The target is an acyl carrier protein from Nocardia.

Target sequence: MTERFTIQTLREILGEHVGVDIAPGELAAADRLTMEELGVDSLAVFEIQSVVQGDFGVTLPAALLEMTGAQVVRYVDRYVNGEAA

Starting antibody Fv, with each chain numbered sequentially: VH: QVQLQQSGPRLVRPSQTLSLTCAISGDSVNTEGNAWSWIRQSPSRGLEWLGRTEYLQKFFNDYAVSVKSRITVNPDTSRNQFTLQLNSVTPEDTALYYCARTNGKFGGPLFDYWGQGTLVTVSS VL: QSALTQPASVSGSPGQSITISCTGTSSDIGEYDYVTWYQQHPDKAPKVLLYQVDKRPSGVSSRFSGSKSGNTASLTISGLQAEDQADYHCSSEDSNYAVVFGGGTKLTVL

Predicted structure:
């Protein structure tokens, strides 16, 4: 019930569904780089949004390309595990 | 340009509820990914984050453990503001209270805009 | 309840460099790169100096730099100037999304 969305979860999605491979030693960089800087293009945005919606029930924002890995992780994890107002 | 304007009483008696309002201009309280916090500052405790409301397709609230049983932060989209309610105050709640925005694009506790501050004294 | 430890005061002379430390735990500073540094002059709200450990907002002097090692973040101010005399605060966000501040450091420029 308390499954967390982590930077590792994001790495797996990018590798499996987008073809963007982040080496294990580069996870800290992924936290600080935008999706665009990590190599996600505008076509891949739809795929990521579909996977996250399907797997976690979260609609990622349209501005996904401008979000860093850390921001995406926080957005999804907070939505899934946060307390609604 | 974003501005945060605080209002509310400056003297509150012990056991009463402290209520403050933060009006937002230049942004919306329901801007996706931004969060709106209350922070207080006193000589004995320094800066202390109390809680926030954050809009991620709906509002989510978080509260510091130290005040969680007594605090409510409420967004108000129709008036474009958010409020602090701190119940059962004691003299230890005397502090300079700030509202602040967290810009969600950068992650973490980046409070980029602050209200002007309201010094609240809790005294009998 | 403050989770982050800063020295209460530091001092330096104009032209010198100083470093202010901010020590937390593995669940805040150690795990995440969310450290933010603020400068606060008397009677004013804090102003962001650095975010995400070492990034400077537009308009902040390159004399301010940041780093992190383990559970300790550091703010370095080079070429000290009289106007740097102020209070300095660090903050982080922990794994439960709670914001934690350091106790603050008073910098005196002698």
């Amino acid at each position: 019930m308390t499954e967390r969305f982590t930077i590792q979860t994001l790495r797996e999605i990018l590798g499996e569904h987008v073809g963007v491979d982040i080496a294990p030693g580069e996870l800290a960089a992924a936290d600080r780089l935008t999706m665009e800087e990590l190599g996600v293009d505008s076509l891949a945005v739809f795929e990521i949004q579909s996977v996250v919606q399907g797997d976690f029930g979260v609609t990622l924002p349209a501005a996904l390309l401008e979000m860093t890995g850390a921001q995406v992780v926080r957005y999804v994890d907070r939505y899934v595990n946060g307390e609604a107002a | 340009q974003v501005q945060l304007q605080q209002s509310g009483p400056r003297l509150v008696r012990p056991s009463q509820t402290l209520s403050l309002t933060c009006a937002i201009s230049g942004d919306s309280v329901n801007t996706e990914g931004n969060a709106w916090s209350w922070i207080r500052q006193s000589p004995s405790r320094g800066l202390e984050w109390l809680g926030r409301t954050e809009y991620l397709q709906k509002f989510f609230n978080d509260y510091a453990v130290s005040v969680k049983s007594r605090i409510t932060v409420n967004p108000d989209t129709s008036r474009n503001q958010f409020t602090l309610q701190l119940n059962s105050v004691t003299p230890e709640d005397t502090a300079l209270y700030y509202c602040a925005r967290t810009n969600g694009k950068f992650g973490g506790p980046l409070f980029d805009y602050w209200g002007q501050g309201t010094l609240v004294t809790v005294s009998s | 309840q403050s989770a982050l430890t800063q020295p209460a005061s530091v001092s330096g002379s104009p032209g010198q460099s100083i470093t202010i430390s901010c020590t937390g735990t593995s669940s805040d500073i150690g795990e995440y790169d969310y450290v933010t540094w603020y400068q606060q002059h008397p009677d004013k709200a804090p102003k962001v100096l650095l975010y995400q450990v070492d990034k400077r907002p537009s308009g902040v002097s390159s004399r301010f730099s940041g780093s992190k090692s383990g559970n300790t973040a550091s703010l370095t101010i080079s070429g000290l100037q009289a106007e740097d005399q102020a209070d300095y605060h660090c903050s982080s966000e922990d794994s439960n999304y709670a914001v934690v501040f350091g106790g603050g450091t008073k910098l005196t420029v002698l």

All structures and effects on binding described here are computed predictions, not measurements.

## Trial 1: VL Y97→G

VL Y97, in CDR-L3, rests against target R74 and R78 and hydrogen-bonds to target D77. For binding to the target, Y97→G is predicted to be inconsequential, so the starting design remains the reference, the best so far. Glycine keeps no steady contact, and the binder shifts. New contacts, including VH F106 against target R32, may offset the lost ring.

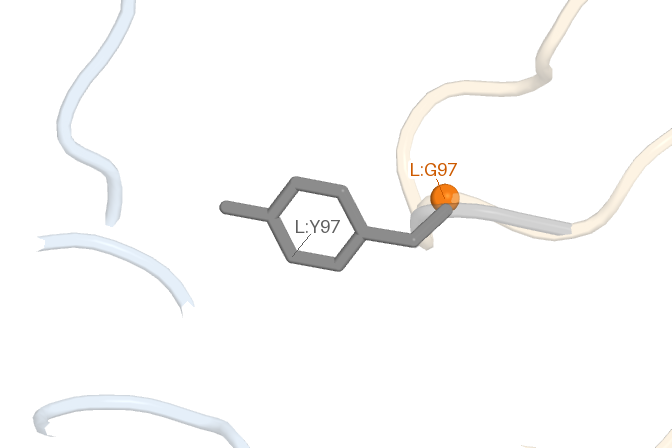
VL Y97→G, overlaid on the new pose with the old side chain gray and the new residue orange; target residues, blue in close-ups, are too distant to appear here. Dashes in these pictures mark polar contacts in a single prediction; a bond that most other predictions lack is treated as absent in the text.

## Trial 2: VL Y97→D

Aspartate replaces the same tyrosine beside target R74, D77 and R78. In this binder, Y97→D does not appreciably alter predicted binding, and the reference stands. Salt bridges to both arginines probably compensate for the lost packing and hydrogen bond.

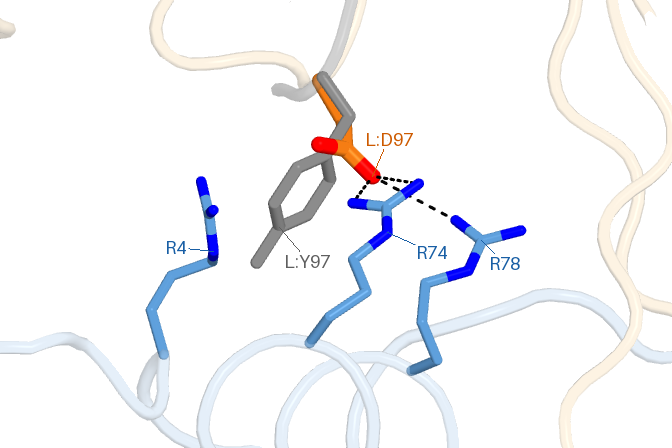
VL Y97→D, overlaid on the new pose, with target R4, R74 and R78.

## Trial 3: VH Q57→V

VH Q57, in CDR-H2, touches target Y79 and hydrogen-bonds to target Y75 and the backbone of target T59. Predicted binding with Q57→V holds, and the change is not kept. Valine lies against target Y75, suggesting that glutamine's hydrogen bonds are dispensable.

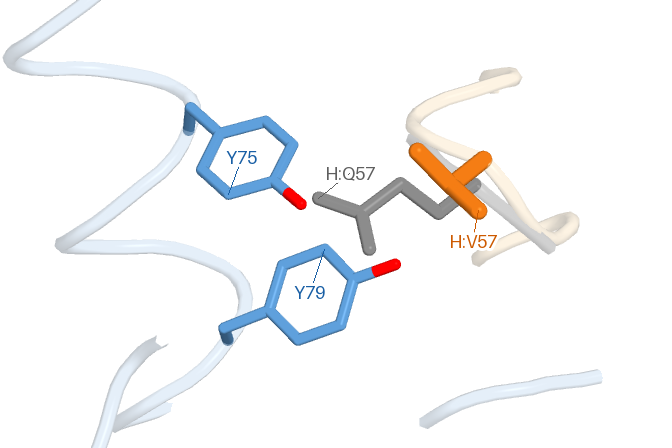
VH Q57→V, overlaid on the new pose, with target Y75 and Y79.

## Trial 4: VL S95→W

VL S95, in CDR-L3, hydrogen-bonds through its backbone to target R4. The S95→W variant shows better predicted binding and becomes the reference.

Tryptophan keeps that bond, and VL Y97 now also touches target R4. The VH L56 backbone gains a hydrogen bond to target Y79 while VH E32 loses its hold on target Y75, but both shifts also occur in the neutral trials. The bulky ring may help settle the loop against target R4, although its own contacts do not explain the gain.

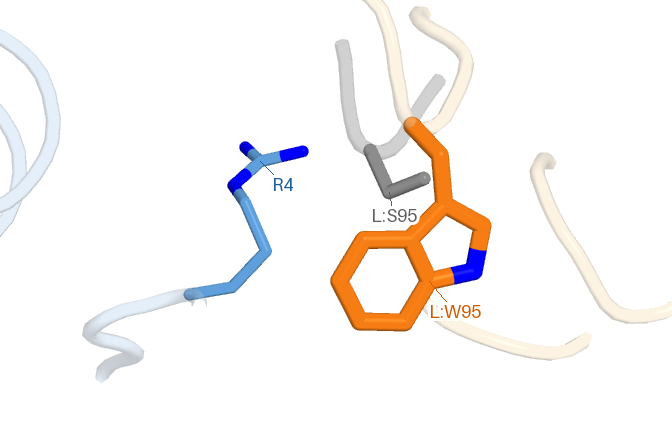
VL S95→W, overlaid on the new pose, with target R4.

## Trial 5: VL Y97→R

In the new reference, VL Y97 touches target R4, D77, R78 and N81, with hydrogen bonds to that aspartate's side chain and backbone. For binding to the target, Y97→R is predicted to be very harmful, and it is dropped. The arginine sits close to target R74 and R78, and the salt bridge from VL E93 to target R74 disappears. Repulsion between positive charges is the likely cause, since glycine and aspartate are tolerated here in the starting design.

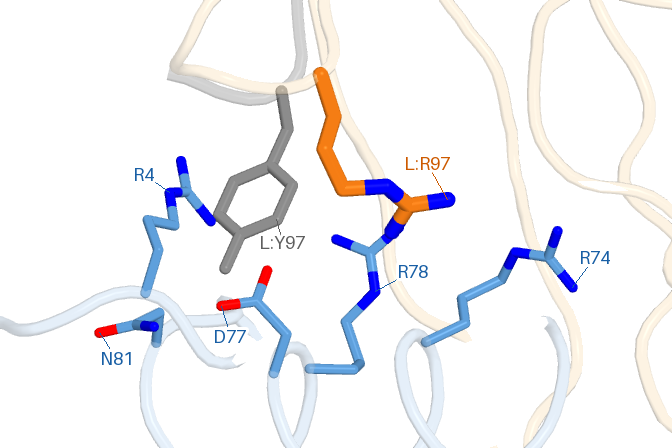
VL Y97→R with target R4, R74, D77, R78 and N81.

## Trial 6: VL Y97→K

Lysine replaces VL Y97, whose ring lies among target R4, D77, R78 and N81. In this binder, Y97→K reduces predicted binding, so tyrosine stays. Lysine forms a salt bridge with target D77 but also approaches target R4. One favorable charge pair apparently cannot make up for otherwise positive surroundings.

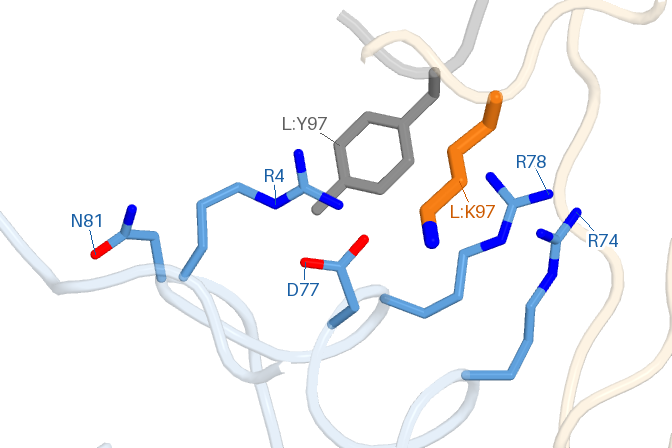
VL Y97→K with target R4, R74, D77, R78 and N81.

## Trial 7: VH K105→R

VH K105, in CDR-H3, only grazes target D31, T68, A70 and Q71. Modelled binding with K105→R holds, leaving the reference as it is. Arginine leans on target Q71 and hydrogen-bonds through its backbone to target T68. Exchanging one long, positive side chain for another seems to matter little here.

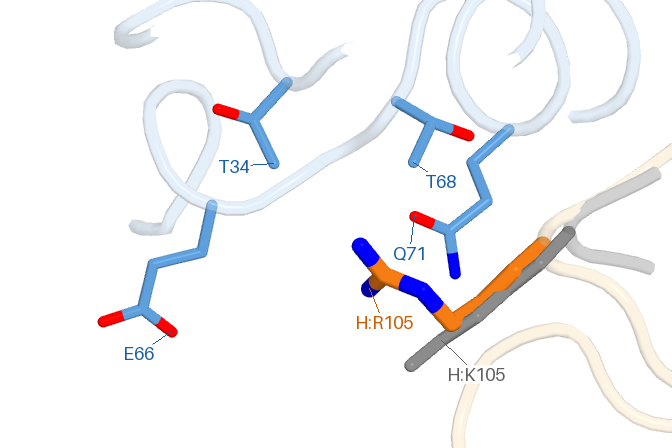
VH K105→R with target T34, E66, T68 and Q71.

## Trial 8: VH F60→L

VH F60, in CDR-H2, lies across target R78, Y79, G82, E83 and A84, where a helix gives way to the C-terminal tail. The F60→L variant shows essentially unchanged predicted binding and is not carried forward. Leucine reaches only target R78 and G82, but may retain enough hydrophobic bulk to stand in for the ring.

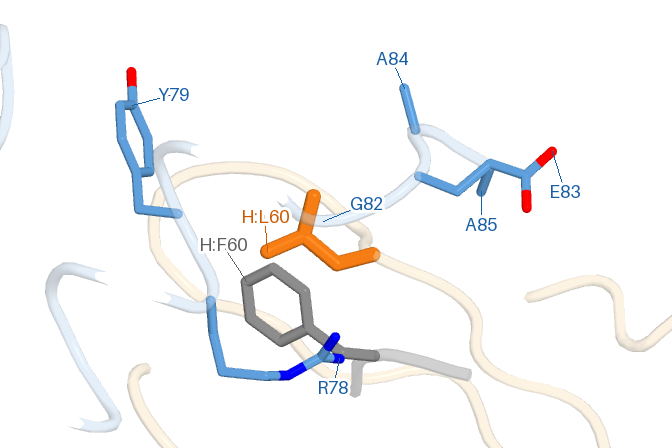
VH F60→L with target R78, Y79 and G82 through A85.

## Trial 9: VL Y97→F

Phenylalanine removes the hydroxyl from VL Y97, a hydrogen-bond partner of target D77. For binding to the target, Y97→F is computed to be inconsequential, and the reference keeps tyrosine. The hydrogen bonds vanish while the ring sits against target D77, R78, N81 and G82, so those bonds probably contribute little overall.

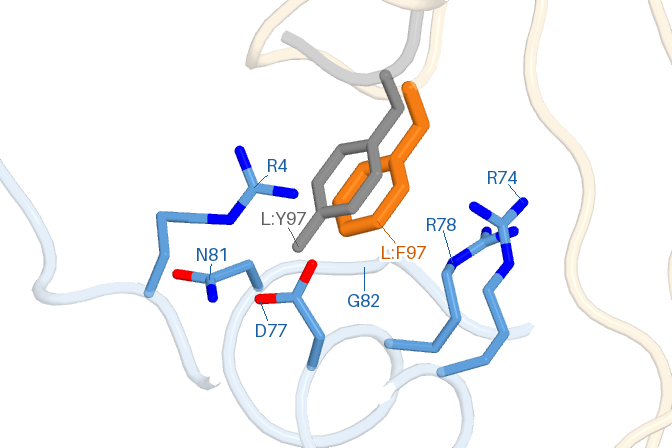
VL Y97→F with target R4, R74, D77, R78, N81 and G82.

## Trial 10: VH L56→F

VH L56, in CDR-H2, nestles against target Y75 and R78, with its backbone hydrogen-bonded to target Y79. In this binder, L56→F reduces predicted binding and is set aside. Phenylalanine keeps these contacts and adds target R74, while VH K58 loses touch with target A84. The contacts do not clearly explain the decline.

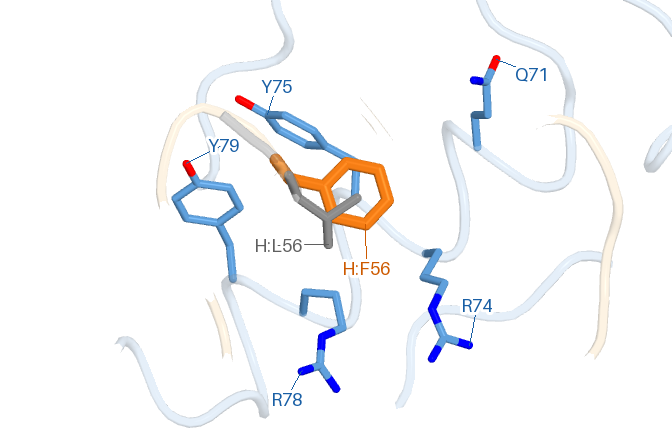
VH L56→F with target Q71, R74, Y75, R78 and Y79.

## Trial 11: VH E32→L

VH E32, in CDR-H1, makes only glancing contact with target Y75 in the reference. Predicted binding with E32→L improves, and the change joins VL S95→W in a new reference. Leucine settles against target Y75, and the VH K105 backbone gains a hydrogen bond to target T68. A nonpolar side chain probably suits the aromatic ring better than a carboxylate, which is costly to remove from water.

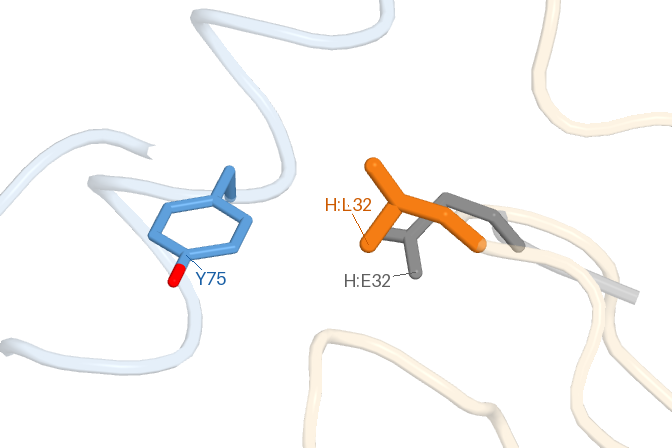
VH E32→L with target Y75.

## Trial 12: VH N61→H

VH N61, in CDR-H2, touches the target's terminal residue, A85. The N61→H variant shows about the same predicted binding, so asparagine stays. Histidine gives up that contact and merely brushes target R78 and E83, suggesting that this position bears little load.

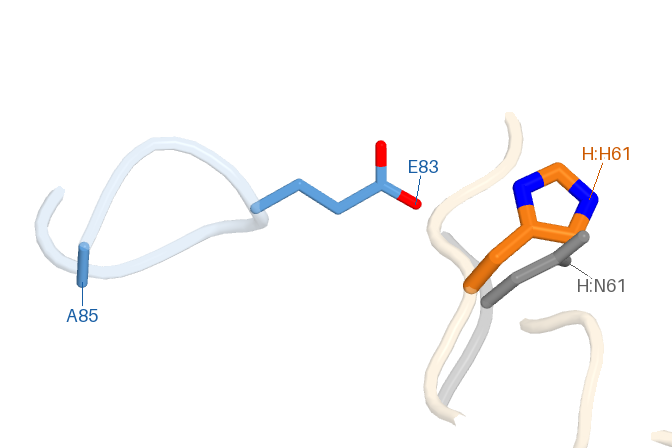
VH N61→H with target E83 and A85.

## Trial 13: VH F59→I

VH F59, also in CDR-H2, shares a backbone-to-backbone hydrogen bond with target A85. For binding to the target, F59→I is predicted to make little difference, and it is not kept. Isoleucine preserves the bond and adds packing against the same alanine. The tolerance is plausible because a main-chain bond need not depend on the side chain.

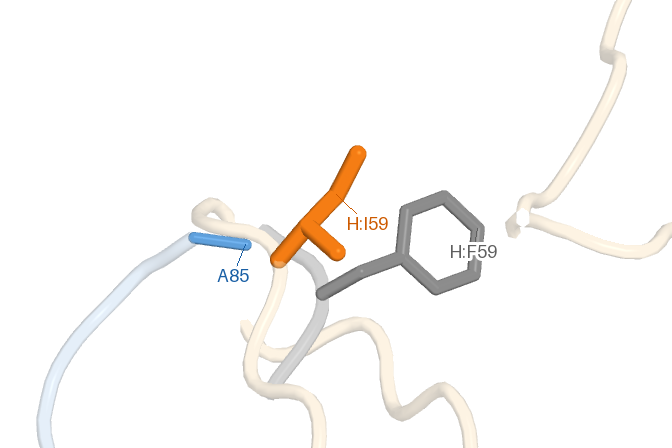
VH F59→I with target A85.

## Trial 14: VH F60→D

Aspartate replaces the VH F60 ring that spans target R78, Y79 and G82 through A84. In this binder, F60→D sharply reduces predicted binding and is rejected. Aspartate scarcely reaches target R78 and forms no salt bridge. Lost hydrophobic packing is the likely cause, perhaps aggravated by placing a negative charge near target E83.

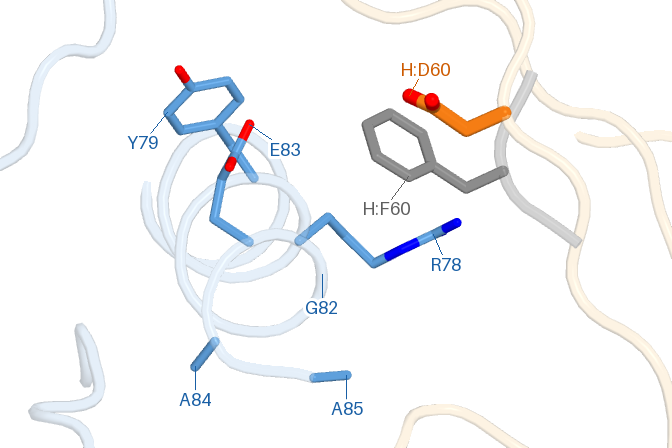
VH F60→D with target R78, Y79 and G82 through A85.

## Trial 15: VH F60→A

Alanine trims VH F60, which covers that same target patch, to a methyl group. Predicted binding with F60→A worsens greatly, and phenylalanine stays. Only faint contacts with target R78, E83 and A85 remain. Because uncharged alanine fares badly while leucine is tolerated, the position appears to need hydrophobic bulk, though not necessarily a ring.

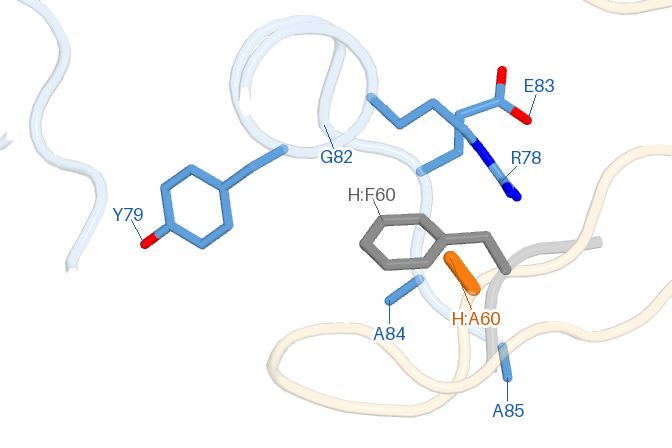
VH F60→A with target R78, Y79 and G82 through A85.

## Trial 16: VH L56→H

Histidine replaces VH L56, which still touches target Y75 and R78 and bonds through its backbone to target Y79. The L56→H variant shows better predicted binding and becomes the reference.

Histidine retains those contacts, and both it and VL Y97 now lie against target R74. Phenylalanine reaches the same residues in trial 10 with the opposite outcome, so contacts alone do not explain the gain. A smaller, polar ring may fit better beside the arginines, although the two trials also differ by VH E32→L.

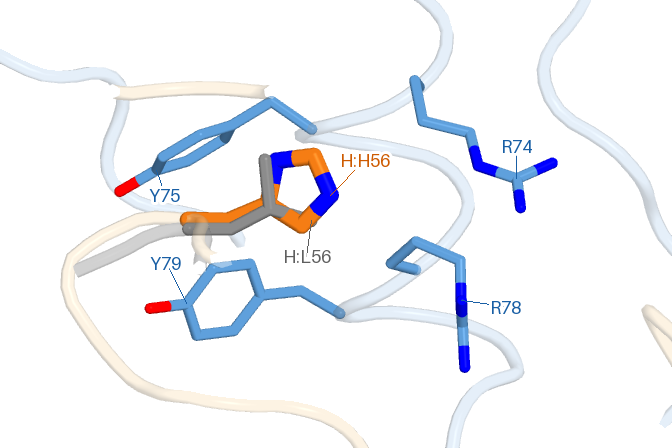
VH L56→H with target R74, Y75, R78 and Y79.

## The resulting design

The best design combines VH E32→L/L56→H with VL S95→W. It is predicted to bind far better than the starting design, and its interface is modelled with confidence.

Final sequence: VH: QVQLQQSGPRLVRPSQTLSLTCAISGDSVNTLGNAWSWIRQSPSRGLEWLGRTEYHQKFFNDYAVSVKSRITVNPDTSRNQFTLQLNSVTPEDTALYYCARTNGKFGGPLFDYWGQGTLVTVSS VL: QSALTQPASVSGSPGQSITISCTGTSSDIGEYDYVTWYQQHPDKAPKVLLYQVDKRPSGVSSRFSGSKSGNTASLTISGLQAEDQADYHCSSEDWNYAVVFGGGTKLTVL

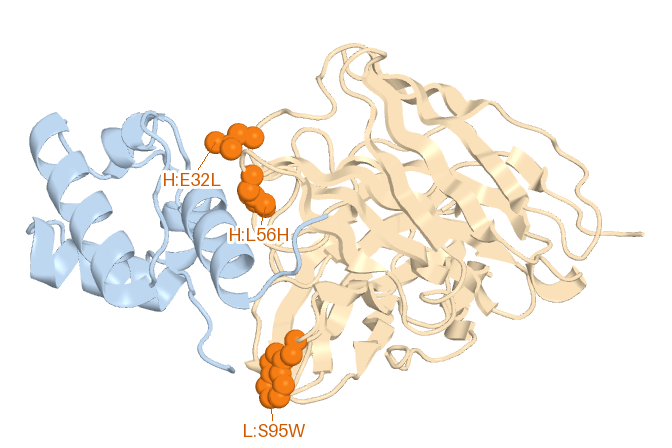
The final complex, with the target pale blue, the binder pale orange and side chains that differ from the start shown as orange spheres.

The predictions favor a binder that covers the target's helical face from R74 to Y79 and the tail beyond it, largely through CDR-H2. They favor a bulky hydrophobic side chain at VH 60, histidine over leucine at VH 56, leucine over glutamate at VH 32 beside target Y75, and tryptophan over serine at VL 95 near target R4. In the final model, acidic VH E54, VH D62 and VL E93 form salt bridges with the target's R74 and R78 pair, though no trial changes them.

VH 57, 59, 61 and 105 each tolerate the one substitution tried, and VL 97 accepts aromatic, acidic or minimal residues. The predictions argue against a positive charge at VL 97, a small or acidic side chain at VH 60, and phenylalanine at VH 56.